Student: The site on this target, the quinol monooxygenase YgiN, features a phenylalanine on a helix, with glutamates nearby. Here are the sequences.

Target: MIYLVATIKTKPGCRDKVLSELLRVQPTVKKEEGCLQYEPLVDEVKLVPRQADYREDVVTVVEQWASVAHLEAHFATAHMQEYGQVVEPWVADVSLQLLRENID

Starting antibody Fv: VH: QVQLVESGPALVKPTQTLTLTCSFSGFSLDTSGVGVSWIRQPPGKALEWLALIYDEDNKFYSSSLKTRLTISKDTSKSQVVLTMTNMDPVDTATYYCARTEYKDFGYLSFIDLWGRGTLVTVSS VL: QPVLTQPPSASGTPGQRVTISCSGSSSYIRRAIISWYQQVPGTAPKLLIYGNNLRASGVPDRFSGSKSATSASLAISGLQSEDEADYYCAANRILSEDPVVFGGGTKLTVL

How does the antibody meet that ring?

Tutor: HC Tyr107 and LC Ile94 both rest against it, at target Phe75. Around them, HC Lys103, LC Arg30 and LC Arg93 form salt bridges with target Glu88, Glu33 and Glu72, respectively. HC and LC mark the antibody's heavy and light chains, each numbered sequentially, and unmarked residues belong to the target. Every structure and binding effect here is computed, not measured.

Student: The first trial is HC Tyr107Lys, replacing that CDR-H3 ring on Phe75. What happens?

Tutor: It scores below the starting design. No reliable pose emerges, so the lysine's contacts are unknown. A flexible, charged side chain is probably a poor substitute for a flat ring against a nonpolar surface.

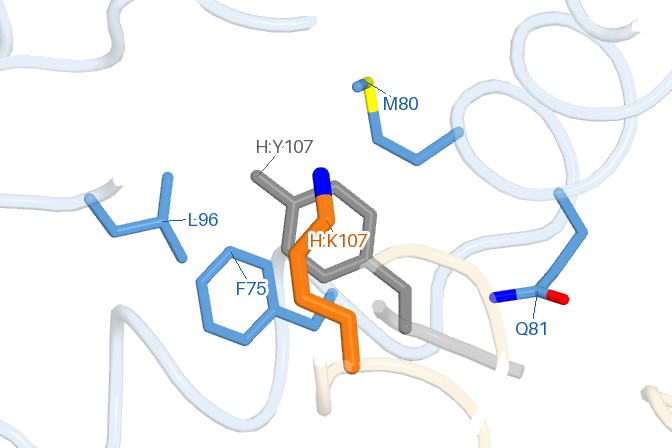
Close-up of HC Tyr107Lys near Phe75, Met80, Gln81 and Leu96, with the old side chain gray, the new one orange and target residues blue. Throughout, dashed lines are the polar contacts of just the one model drawn; the text counts only contacts that most of the models share.

Student: LC Leu95, in CDR-L3, lies against Glu72. What about LC Leu95Asn?

Tutor: That is a large predicted loss, so the starting design stays. The pose is again too uncertain to read, but I suspect a short polar amide cannot supply the nonpolar packing that leucine offers.

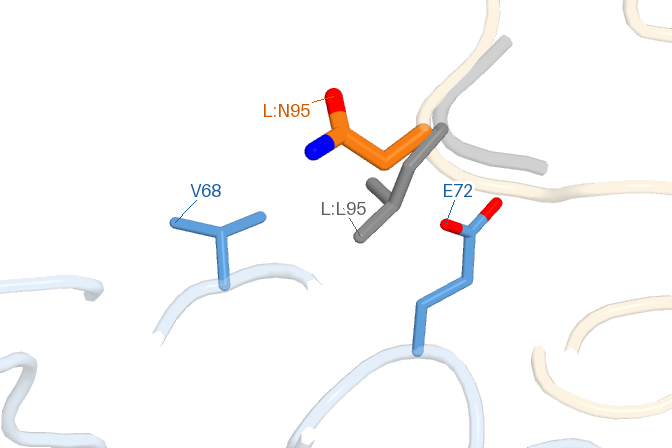
LC Leu95Asn with target Val68 and Glu72.

Student: HC Asp104 has no steady contact with the target. How does HC Asp104Lys fare?

Tutor: Predicted binding is much stronger, and this becomes the best design so far. The lysine forms a salt bridge with Asp93 and leans on Val94. Elsewhere, HC Phe105 reaches Val91, the backbone of HC Gly106 hydrogen-bonds to Gln81, and LC Leu95 gains Leu71. Reversing the charge beside an acidic patch likely turns repulsion into attraction and helps the loop settle.

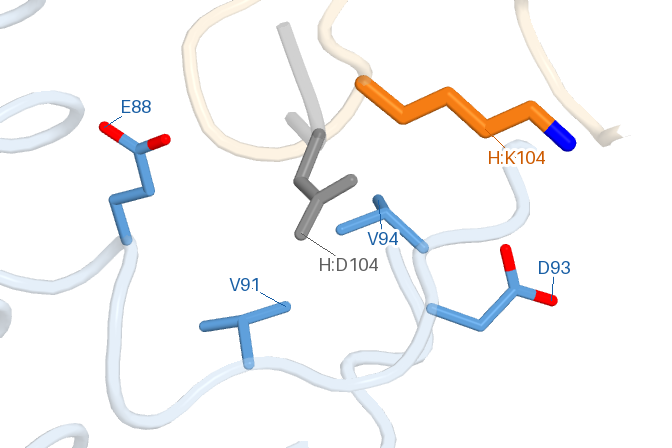
HC Asp104Lys with target Glu88, Val91, Asp93 and Val94.

Student: In that design, HC Phe105 covers Gly84, Glu88 and Val91. What does HC Phe105Ser do?

Tutor: It is expected to enhance affinity, and it is carried forward alongside HC Lys104. Serine sits against Glu88 and hydrogen-bonds to it, although HC Lys103 loses its salt bridge to that glutamate. A polar group may suit the carboxylate's surroundings better than a bulky ring does.

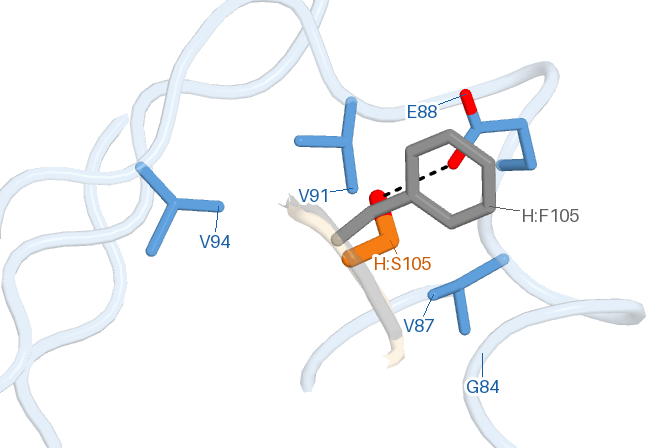
HC Phe105Ser with target Gly84, Val87, Glu88, Val91 and Val94.

Student: Over in CDR-H1, HC Ser32 only grazes Asp93. And HC Ser32Asp?

Tutor: The variant is less likely to bind, by the model, than the best design so far. The new carboxylate lies close to that of Asp93, and the like charges presumably repel.

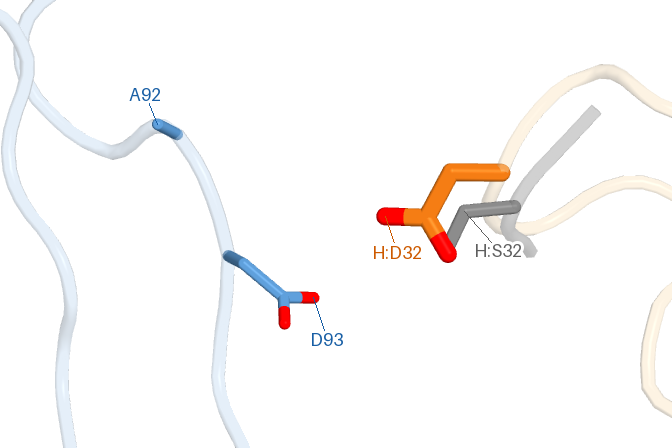
HC Ser32Asp with target Ala92 and Asp93.

Student: HC Lys103 now just brushes Glu88. What comes of HC Lys103Leu?

Tutor: A predicted loss. Leucine makes only glancing contact with Gln85 and Glu88. HC Lys104 switches its salt bridge from Asp93 to Glu88, and the backbone of HC Ser105 gains a hydrogen bond to Glu88. The positive charge at HC 103 may matter even without a close pairing, perhaps by leaving its neighbor free to engage Asp93.

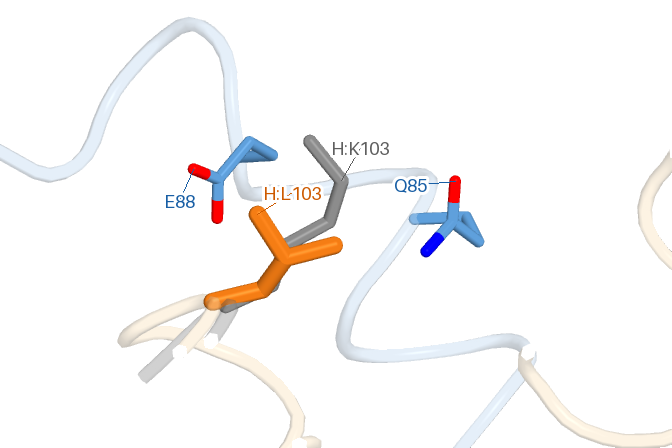
HC Lys103Leu with target Gln85 and Glu88.

Student: HC Tyr107 touches both Phe75 and Leu96 at this stage. How does HC Tyr107Pro compare?

Tutor: It scores below the best design so far. Proline keeps Phe75 and makes a backbone hydrogen bond to Gln81, but it misses Leu96, and LC Ile94 comes away from Phe75. Its small ring seems unable to span the nonpolar patch.

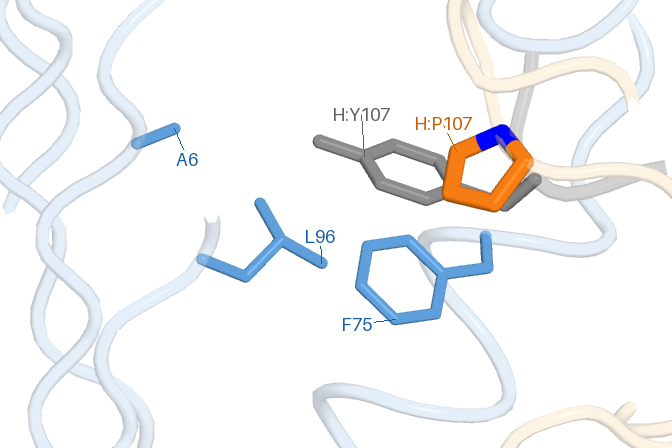
HC Tyr107Pro with target Ala6, Phe75 and Leu96.

Student: In CDR-L2, LC Leu54 rests on Gln85. What is the result of LC Leu54Met?

Tutor: Predicted binding is weaker. Methionine rests on the same glutamine, so the contacts don't explain the difference.

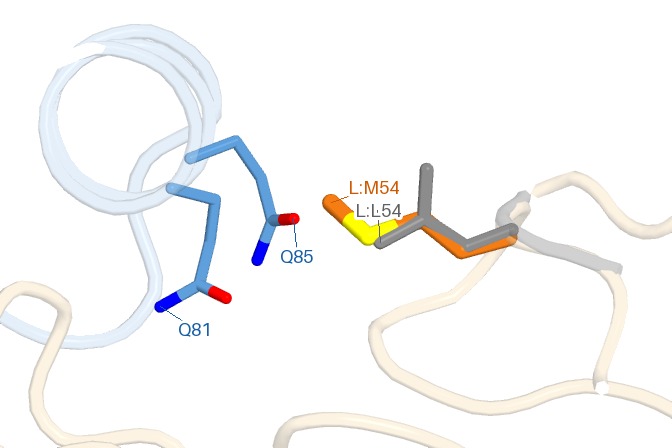
LC Leu54Met with target Gln81 and Gln85.

Student: LC Leu95 currently sits against Leu71, Glu72 and Phe75. What about LC Leu95Gln?

Tutor: It is expected to reduce affinity sharply. Glutamine holds on to Phe75 alone, while LC Arg93 stops packing against Glu72 and LC Ile94 loses Phe75. As with asparagine, a polar amide appears ill suited to this spot, and the neighboring loop residues suffer with it.

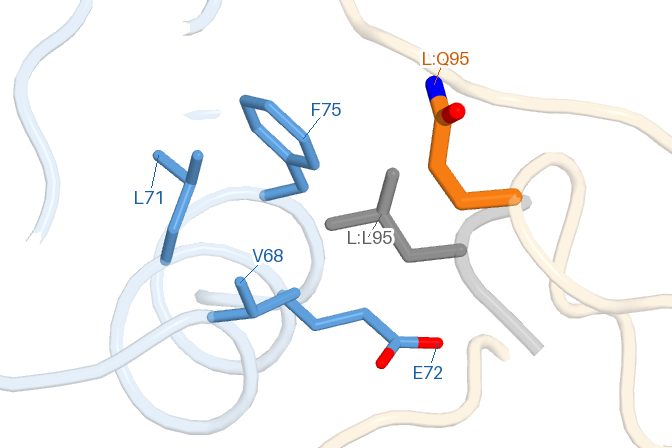
LC Leu95Gln with target Val68, Leu71, Glu72 and Phe75.

Student: LC Ile33, in CDR-L1, contacts Ala76 and Gln81. How does LC Ile33Val do?

Tutor: It scores below the best design so far. Valine touches the same residues, so the contacts offer no clear cause. With one carbon fewer, it may simply fill the space less snugly.

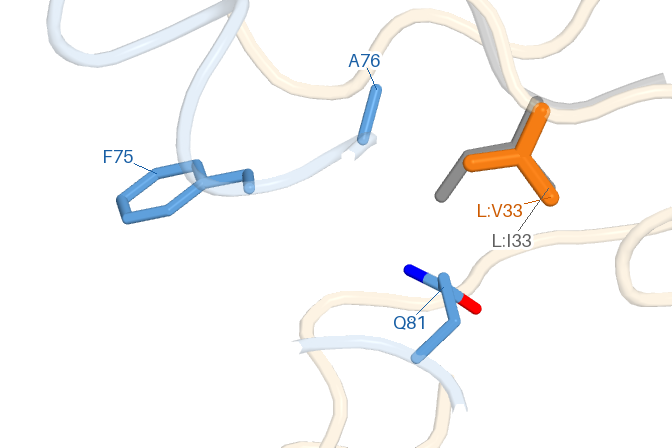
LC Ile33Val with target Phe75, Ala76 and Gln81.

Student: Back to HC Lys103 and its light touch on Glu88. What happens with HC Lys103Asn?

Tutor: The design is far less likely to bind, by the model. Asparagine does pack against Glu88, but across the interface LC Arg31 loses Ala73 and LC Arg93 loses its packing on Glu72. Both replacements at HC 103 remove a positive charge near an acid, which plausibly accounts for part of each loss.

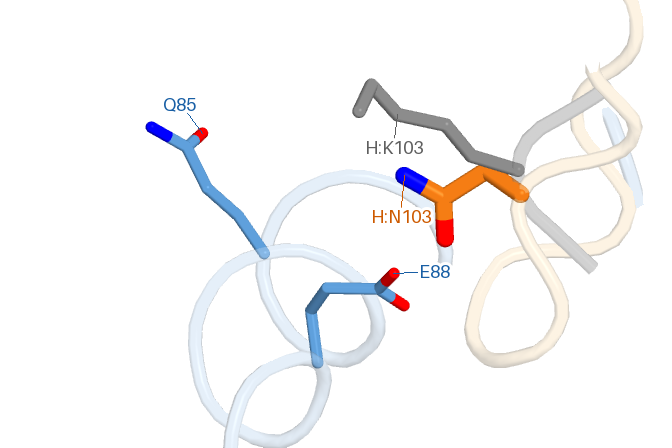
HC Lys103Asn with target Gln85 and Glu88.

Student: HC Ser105 lies against Glu88 and hydrogen-bonds to it. What does HC Ser105Gln bring?

Tutor: Predicted binding is essentially unchanged, and serine stays. Glutamine hydrogen-bonds to the backbone of Gly84 and spreads over Gly84, Val87, Glu88 and Val91, while HC Lys103 regains its salt bridge to Glu88. The position seems to accept either polar side chain, and the broader contact may be offset by the cost of ordering a longer one.

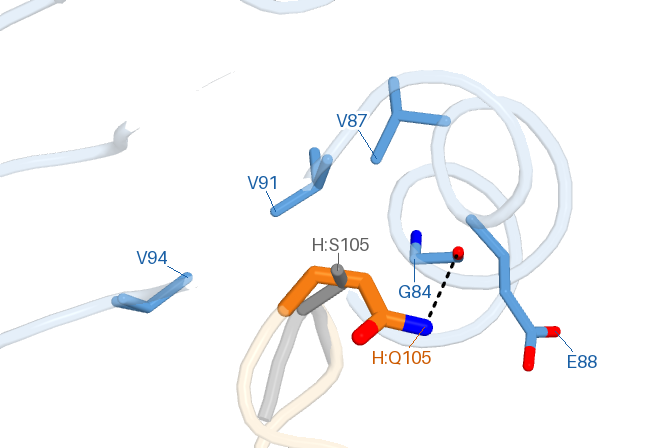
HC Ser105Gln with target Gly84, Val87, Glu88, Val91 and Val94.

Student: What if LC Leu95Tyr puts a ring where leucine meets Leu71, Glu72 and Phe75?

Tutor: That gives a predicted loss. Tyrosine touches Phe75 and Leu96 but gives up Leu71 and Glu72. LC Arg93 again loses its packing on Glu72, and LC Ile94 its contact with Phe75. The larger side chain, with its polar tip, probably sits differently and displaces its neighbors.

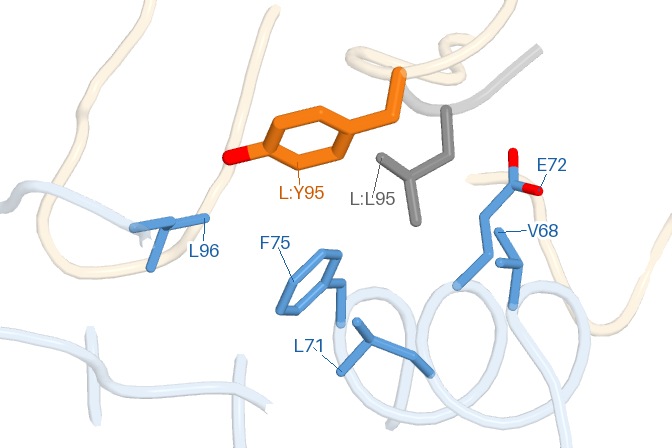
LC Leu95Tyr with target Val68, Leu71, Glu72, Phe75 and Leu96.

Student: And LC Leu95Phe, replacing the same leucine on Leu71, Glu72 and Phe75?

Tutor: It scores about level with the best design so far, which keeps its leucine. Phenylalanine contacts Glu72, Phe75 and Leu96, and HC Tyr107 gains Val94. In exchange, the salt bridge from LC Arg30 to Glu33 disappears, as does the packing of LC Arg93 on Glu72 and LC Ile94 on Phe75. Tyrosine disturbs some of the same neighbors, so its poorer showing suggests that the hydroxyl is a liability and that this position prefers pure hydrocarbon.

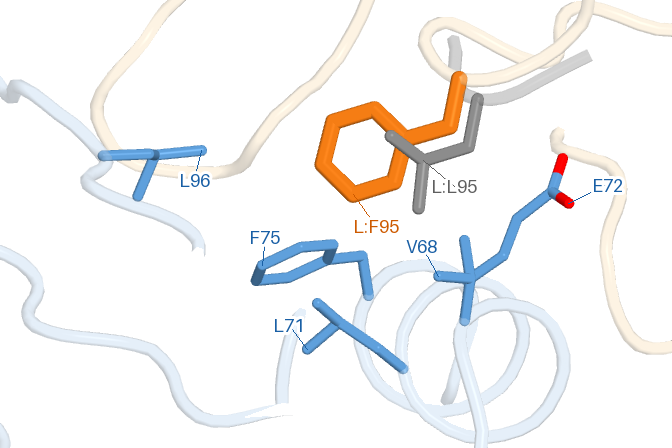
LC Leu95Phe with target Val68, Leu71, Glu72, Phe75 and Leu96.

Student: HC Tyr107 lies on Phe75 and Leu96. What is the effect of HC Tyr107Phe?

Tutor: It is a predicted gain, and the replacement is kept. Phenylalanine touches the same residues, so the contacts alone don't account for it. My inference is that the ring does the useful work, which fits the lysine and proline results, while the hydroxyl is costly to place against a nonpolar surface.

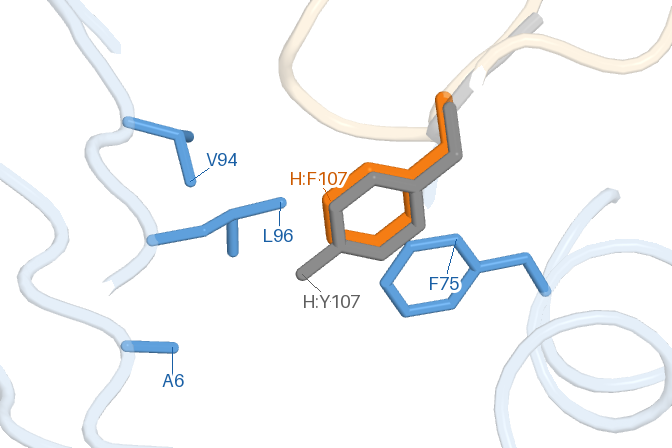
HC Tyr107Phe with target Ala6, Phe75, Val94 and Leu96.

Student: Which design comes out best overall?

Tutor: The one with HC Asp104Lys/Phe105Ser/Tyr107Phe, all in CDR-H3. Its predicted binding is much stronger than that of the starting design, and its interface is modelled with confidence.

Final design: VH: QVQLVESGPALVKPTQTLTLTCSFSGFSLDTSGVGVSWIRQPPGKALEWLALIYDEDNKFYSSSLKTRLTISKDTSKSQVVLTMTNMDPVDTATYYCARTEYKKSGFLSFIDLWGRGTLVTVSS VL: QPVLTQPPSASGTPGQRVTISCSGSSSYIRRAIISWYQQVPGTAPKLLIYGNNLRASGVPDRFSGSKSATSASLAISGLQSEDEADYYCAANRILSEDPVVFGGGTKLTVL

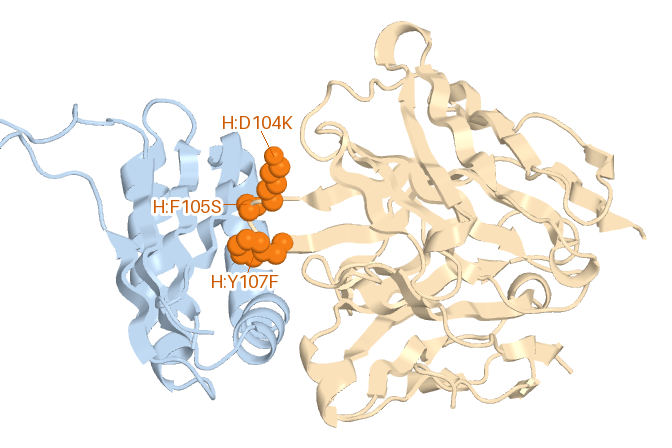
The whole final complex, with the target pale blue, the binder pale orange and the side chains that differ from the start as orange spheres.

Student: So what does this target want from a binder?

Tutor: The predictions favor a nonpolar center bordered by positive charge. Around Phe75, that means phenylalanine at HC 107, reaching Leu96, and leucine at LC 95, reaching Leu71, with phenylalanine there about equal. LC Ile94 joins them, though no trial varies it.

On the acidic side, they favor lysine at HC 104 for Asp93, lysine at HC 103 near Glu88, and a hydrogen-bonding serine or glutamine at HC 105. LC Arg30 and LC Arg93 pair with Glu33 and Glu72, but are likewise untested. LC Ile33 and LC Leu54 are preferred over the close relatives tried.

They argue against acidic residues near Asp93, removing the charge at HC 103, polar groups at LC 95, and giving up the aromatic ring at HC 107.